# Antibody recognition of ribosomal protein bL21

The surface that this antibody Fv covered on bL21, a protein of the bacterial large ribosomal subunit, was built mostly from β-strands. It combined a patch of aliphatic side chains, a strand edge open to backbone hydrogen bonding, and a polar region where lysine and glutamate lay close together.

Target sequence: MYAIIETGGKQYKVSQGDVIEVELIEAKRHVTFDKVLLISEDGKPEIGTPYVKGAKVSAKVLDTGKDVKVTTFKFKHKTNYHRTIGHRQPFTRVEIEEVKHGA

Starting Fv: VH: QVQLVQSGAEVKKPGASVKVSCKAFGYTFTDYNIHWVRQAPGQGLEWVGWILSDADYANYAQKFQGRVTMTRDTSISTAYMELSRLRSDDTAVYYCARGLDPIALNTAFDYWGQGTMVTVSS VL: DIQMTQSPSSVSASVGDRVTIACRASQSINNELNWYQQRPGKAPQLLIYAASTLQSGVPSRFSGSGSGTDFTLTINSLQPEDFATYYCQQYYGRESTFGGGTKLEIK

The predicted pose of the binder on its target:
Amino acid sequence: MYAIIETGGKQYKVSQGDVIEVELIEAKRHVTFDKVLLISEDGKPEIGTPYVKGAKVSAKVLDTGKDVKVTTFKFKHKTNYHRTIGHRQPFTRVEIEEVKHGA
Amino acid sequence: QVQLVQSGAEVKKPGASVKVSCKAFGYTFTDYNIHWVRQAPGQGLEWVGWILSDADYANYAQKFQGRVTMTRDTSISTAYMELSRLRSDDTAVYYCARGLDPIALNTAFDYWGQGTMVTVSS
Amino acid sequence: DIQMTQSPSSVSASVGDRVTIACRASQSINNELNWYQQRPGKAPQLLIYAASTLQSGVPSRFSGSGSGTDFTLTINSLQPEDFATYYCQQYYGRESTFGGGTKLEIK
């Protein structure tokens, strides 16, 4: 059984036990992905329009990191001017715990 | 040895459809997804879309939405791309390619088919 | 849609030369850029993914660098078999896009 999840504007094909790196998520220990584009069980896909209603993918947060510092502007400054000076961006590494059909 | 083998060249008239096949060898077909890329004569590469290798679910470039259909037959490890309502500017070599990453759908293409020339002329 | 601009469109160089090819994205794509080599009459071949990671079996004279919007492919000590067209590709967006290509001609 696997799902296609969407997080951080990107799509991932995931099964229980997979370890993936996604765009940074503000979560401490667990995260639930509710933007599920597809679930397939025994070769029988349930396809969302765009999301499978009620479907969820739960995951355990393993760590967060940055490979290189990224310059960002603070919210209280009004400038929208921004330059990227690093090679990497923040990420969250998670282990997929459960792929759950909708009710 | 990983290999993608495509169907042979096609000559079509405007308004027709073409279906190109891509048979996979040397790996478990359902572990990786298939992308399609085209190249008009003397031109660069243009991404057409991807299909899951184990489900009838695909993502198409906006330019091809409504004219392209990607399918697969897992029993023979084969992916298909069908392009309808052909016009002369669809003349190109069409490649299938394997996504490098079995998890992330946006990825690099590590193995490519030999290409299928599709010529659309009146 | 993320546009990729390659420069130069063509370059002539001699065997043994160092060649640098540039690729610029219309917005930041982090390190999500690939490089391909296409020899005449052949399918493209993956050289580098994730901006700087060399694909298995690719000679060490190829290297990639950059992040954000500006990326380079470098060929050290050009060999006769390196005569080809080189393409960059972004995979940051939902739709992948390629640069226009750089044709490397050997003098």

All structures and binding outcomes described here came from prediction, and none was measured. Binder residues carry the prefix H: (heavy chain) or L: (light chain), while target residues have no prefix. Numbering runs sequentially along each chain and follows no antibody scheme.

At the outset, CDR-H3 paired its backbone with Gln11 and Lys13, CDR-H2 covered Tyr2, Ile4, Leu38, Pro45 and Ile47, and the light chain faced Glu6, Lys10, Glu23 and Gln89. Each variant was compared with the parent sequence, meaning the best design up to that point.

## L:Glu32Tyr

Predicted affinity rose sharply with L:Glu32Tyr in CDR-L1. The glutamate had formed a salt bridge with Lys10, but it also sat near the like charge of Glu23. Tyrosine packed against both residues and hydrogen-bonded to Glu23. Relief of repulsion and added packing probably outweighed the lost ion pair, and the edit was carried forward.

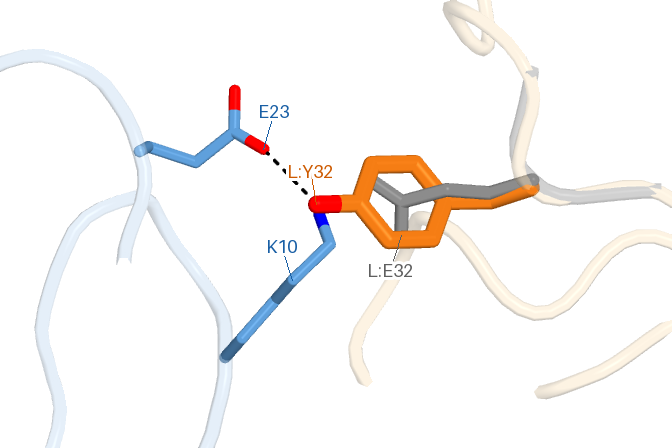
L:Glu32Tyr beside Lys10 and Glu23, with the old binder laid onto the new pose, the old side chain gray, the new one orange and target residues blue. Dashes in these pictures mark polar contacts in a single prediction; some don't hold up in repeat predictions, and the text doesn't count them.

## H:Ala104Leu

In CDR-H3, H:Ala104Leu produced a large rise in predicted affinity. Alanine had rested against Tyr12 alone, whereas leucine reached Lys10 as well. The methylene groups of a lysine offer a nonpolar surface, and the longer side chain plausibly buried this together with the aromatic ring. The edit joined the parent sequence.

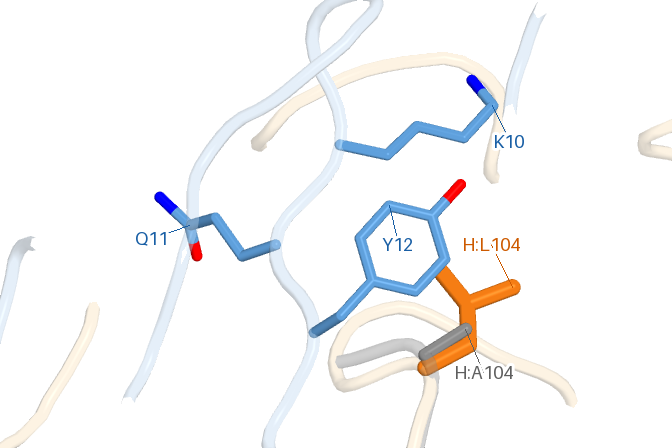
H:Ala104Leu with Lys10, Gln11 and Tyr12.

## H:Asp54Tyr

The CDR-H2 edit H:Asp54Tyr lowered predicted affinity and was not kept. Aspartate had packed against Tyr2, hydrogen-bonded to it and formed a salt bridge with Lys13. Tyrosine lay against both residues but made neither polar interaction. The pose also shifted: the backbone hydrogen bond from H:Thr30 to Lys13 disappeared, and one from L:Tyr91 to Lys10 appeared. Either the lost polar contacts or the accommodation of a bulky ring could have caused the fall.

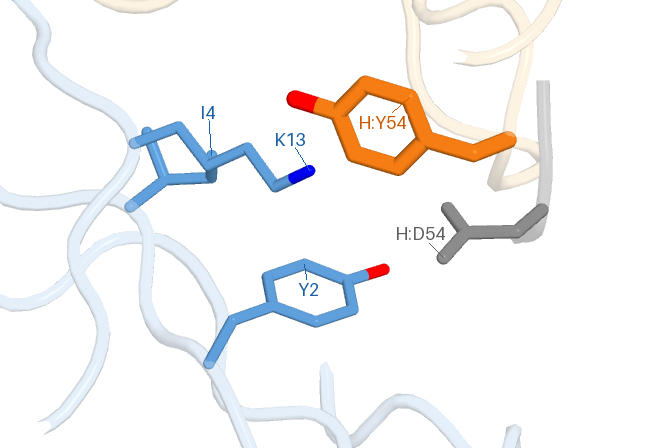
H:Asp54Tyr with Tyr2, Ile4 and Lys13.

## H:Ala55Val

At the neighboring position, H:Ala55Val raised predicted affinity and was retained. Both residues contacted Pro45, but branched valine may have covered the proline ring more fully. The pose shifted, and H:Asp54 lost its salt bridge with Lys13, which suggested that this ion pair was dispensable.

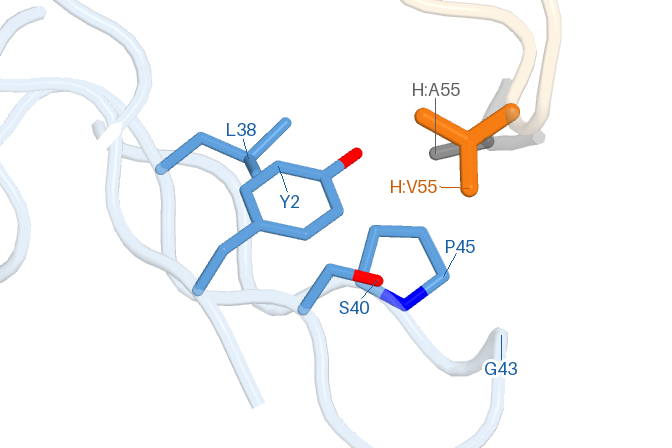
H:Ala55Val among Tyr2, Leu38, Ser40, Gly43 and Pro45.

## L:Tyr92Phe

Predicted affinity held about steady with L:Tyr92Phe in CDR-L3, and the parent sequence kept its tyrosine. Either residue made a backbone hydrogen bond to Lys10, an interaction that apparently had no need of the ring hydroxyl.

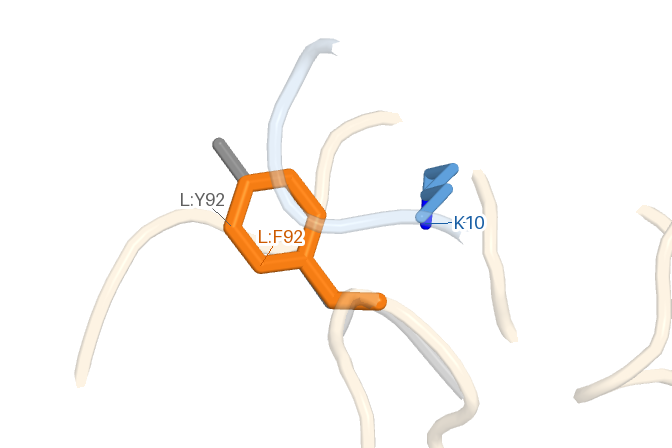
L:Tyr92Phe beside Lys10.

## L:Tyr32Arg

With L:Tyr32Arg, predicted affinity fell, so tyrosine stayed. Arginine preserved the packing against Lys10 and replaced the hydrogen bond to Glu23 with a salt bridge, but it brought a positive charge close to the lysine. This mirrored the original glutamate: beside a pair of opposite charges, a side chain of either sign was likely to attract one and repel the other.

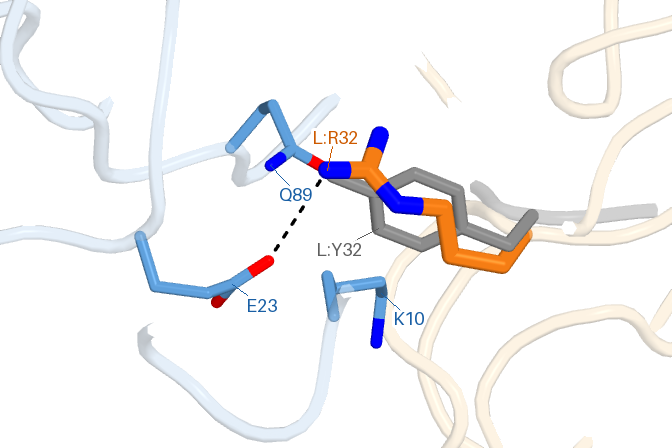
L:Tyr32Arg with Lys10, Glu23 and Gln89.

## H:Asp101Ser

The CDR-H3 edit H:Asp101Ser left predicted affinity essentially unchanged and was not adopted. Neither side chain had a persistent contact with the target. A backbone hydrogen bond appeared between L:Tyr91 and Lys10, without evident benefit.

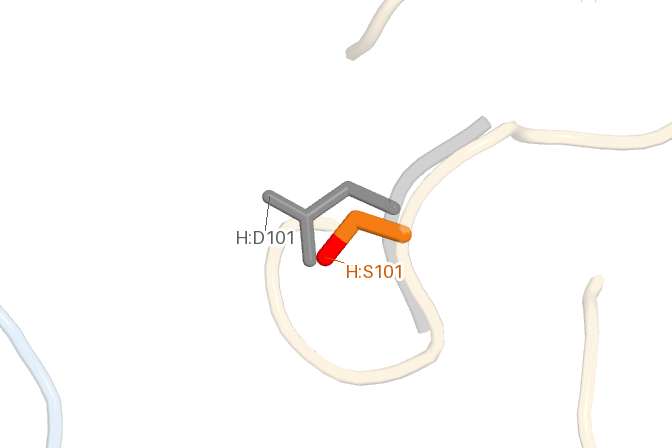
H:Asp101Ser, with no target residue near enough to be drawn.

## L:Tyr32Gln

A fall in predicted affinity followed L:Tyr32Gln, and the variant was set aside. Glutamine hydrogen-bonded to Lys10 but gave up both the packing against that residue and the bond to Glu23. The backbone bond from L:Tyr91 to Lys10 appeared here too. Neutrality alone therefore seemed insufficient, and the breadth and reach of tyrosine probably mattered as well.

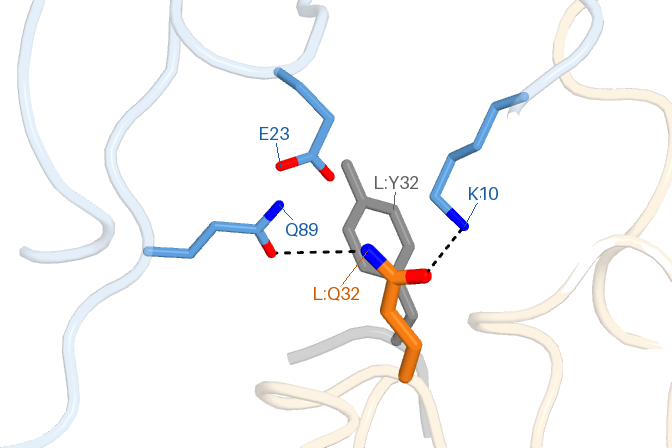
L:Tyr32Gln with Lys10, Glu23 and Gln89.

## L:Asn30Ser

In CDR-L1, L:Asn30Ser made little difference to predicted affinity. In the parent sequence, asparagine leaned against Gln89 in a target loop, while the shorter serine hydrogen-bonded to it. The two contacts seemed to be of similar worth, and asparagine remained.

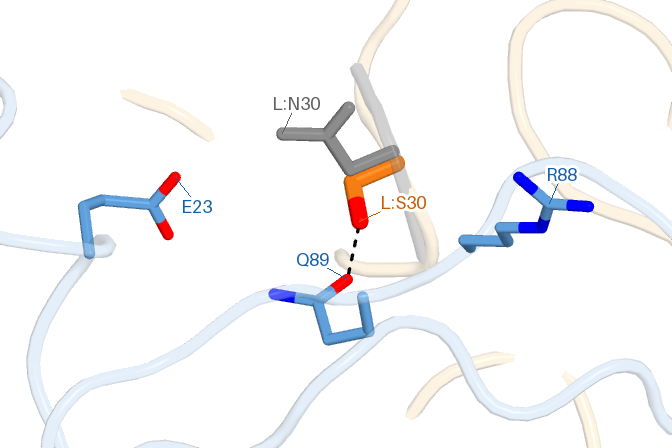
L:Asn30Ser with Glu23, Arg88 and Gln89.

## L:Asn30Gln

Lengthening the same side chain through L:Asn30Gln gave about the same predicted affinity. Glutamine maintained the packing with Gln89 and added a hydrogen bond to Glu23, while L:Tyr92 settled against Lys10. These extra contacts did not account for the flat result, and the edit was not taken forward.

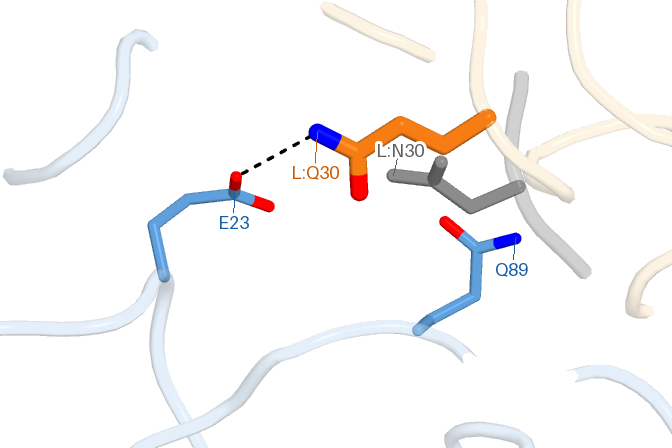
L:Asn30Gln beside Glu23 and Gln89.

## L:Asn31Gln

The adjacent edit L:Asn31Gln neither raised nor lowered predicted affinity appreciably. Asparagine had only grazed His87 and Arg88, and glutamine merely brushed Gln89, as might be expected at the rim of an interface. Elsewhere, H:Leu105 gained contact with Lys13. The parent sequence stood.

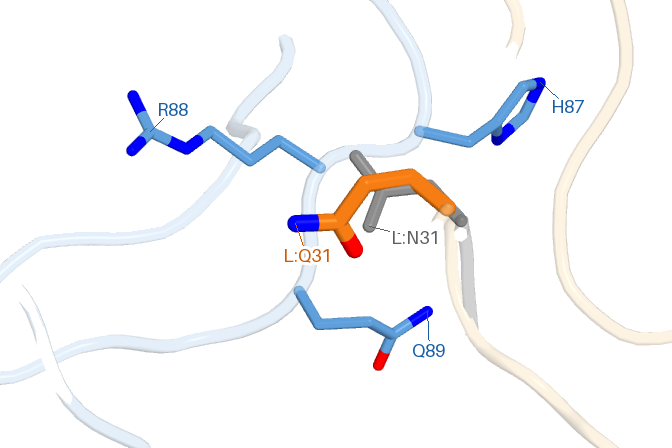
L:Asn31Gln with His87, Arg88 and Gln89.

## L:Asn30Asp

Predicted affinity stayed roughly level with L:Asn30Asp, which was not retained. Aspartate lay against Gln89 as asparagine had, but placed a negative charge near Glu23. The absence of a clear penalty suggested that like charges could be tolerated here, perhaps because solvent screened them.

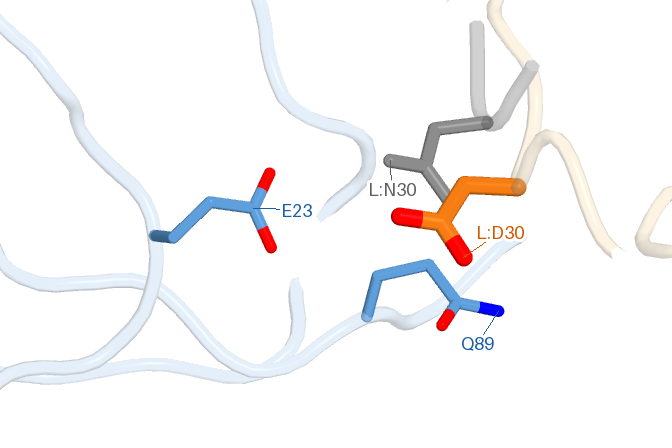
L:Asn30Asp beside Glu23 and Gln89.

## L:Arg94Asn

In CDR-L3, L:Arg94Asn had no clear effect on predicted affinity, and arginine was kept. The salt bridge with Glu6 gave way to glancing contacts with Glu6, Gly9, Lys10 and Gln11, while H:Val55 gained packing against Gly43. The bridge may have contributed little overall, since surface ion pairs often barely repay the cost of displacing water.

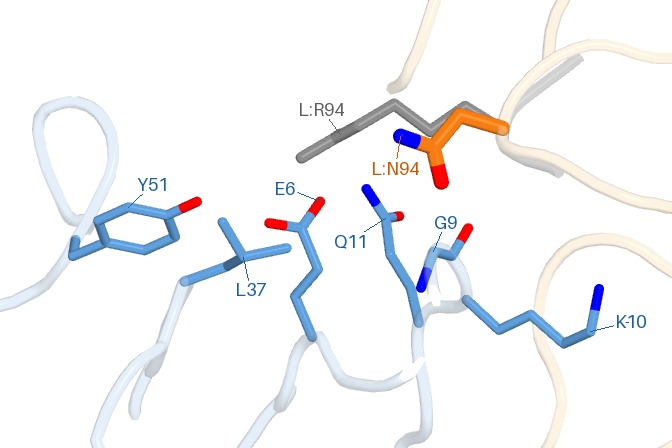
L:Arg94Asn among Glu6, Gly9, Lys10, Gln11, Leu37 and Tyr51.

## L:Arg94Tyr

The L:Arg94Tyr variant roughly matched the parent sequence in predicted affinity and did not replace it. Tyrosine exchanged the salt bridge for packing and a hydrogen bond with Glu6. Charged, small polar and aromatic residues had thus all served about equally at this position.

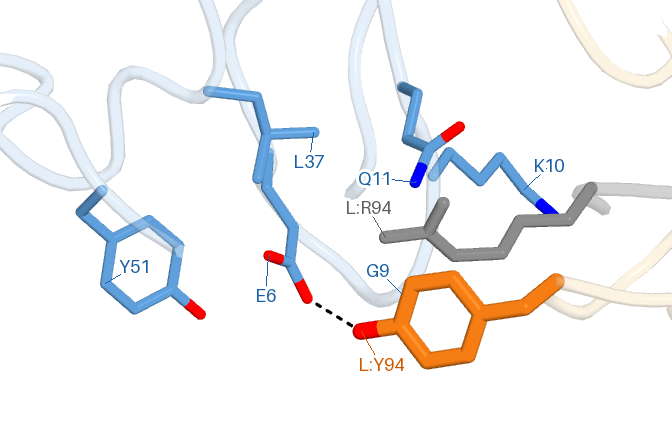
L:Arg94Tyr among Glu6, Gly9, Lys10, Gln11, Leu37 and Tyr51.

## H:Tyr57Met

In CDR-H2, H:Tyr57Met reduced predicted affinity and was dropped. Tyrosine had spanned Ile4, Leu38 and Ile47. Methionine held on to Ile4 and Leu38 but contacted Leu37 in place of Ile47. A broad, rigid ring probably covered this aliphatic patch better than a flexible chain did.

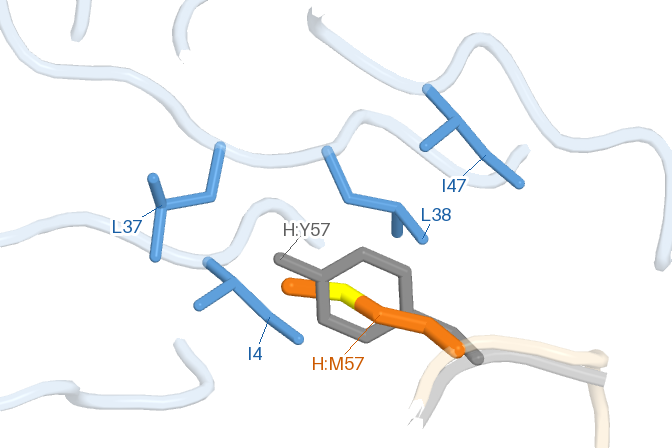
H:Tyr57Met with Ile4, Leu37, Leu38 and Ile47.

## L:Glu32Tyr/H:Ala104Leu/H:Ala55Val

The best design of the series carried L:Glu32Tyr/H:Ala104Leu/H:Ala55Val. Its predicted affinity was far above that of the starting Fv, and its interface was modelled with confidence.

Final Fv: VH: QVQLVQSGAEVKKPGASVKVSCKAFGYTFTDYNIHWVRQAPGQGLEWVGWILSDVDYANYAQKFQGRVTMTRDTSISTAYMELSRLRSDDTAVYYCARGLDPILLNTAFDYWGQGTMVTVSS VL: DIQMTQSPSSVSASVGDRVTIACRASQSINNYLNWYQQRPGKAPQLLIYAASTLQSGVPSRFSGSGSGTDFTLTINSLQPEDFATYYCQQYYGRESTFGGGTKLEIK

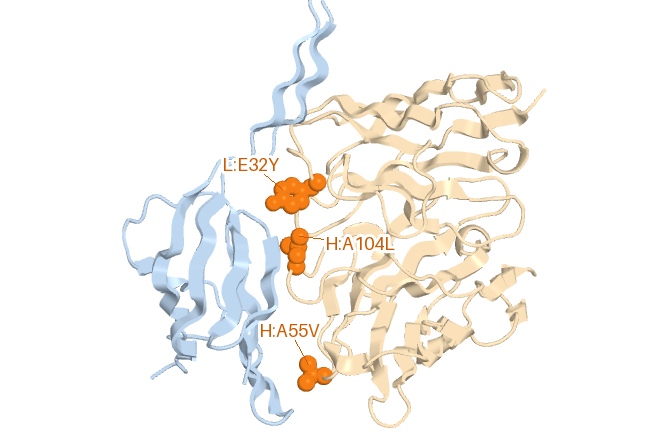
The whole final complex, with bL21 pale blue, the Fv pale orange and the side chains changed by L:Glu32Tyr/H:Ala104Leu/H:Ala55Val as orange spheres.

## What bL21 asked of a binder

The predictions favored packing around Lys10, where both large gains arose. This called for a neutral aromatic residue able to hydrogen-bond to Glu23, supplied by L:Tyr32, and a sizeable aliphatic residue spanning Lys10 and Tyr12, supplied by H:Leu104. The flanking H:Ile103 and H:Leu105 paired with the target backbone and added nonpolar contacts, although neither was varied.

In CDR-H2, the preferred residues were the small, branched H:Val55 against Pro45, the aromatic H:Tyr57 across Ile4, Leu38 and Ile47, and the compact, polar H:Asp54 beside Tyr2. The substitutions tried at L:Asn30, L:Asn31, L:Tyr92, L:Arg94 and H:Asp101 made little difference, even when they added hydrogen bonds.

The choices to avoid, according to the predictions, were a charge of either sign or a glutamine in place of L:Tyr32, a bulky ring in place of H:Asp54, and a flexible methionine in place of H:Tyr57.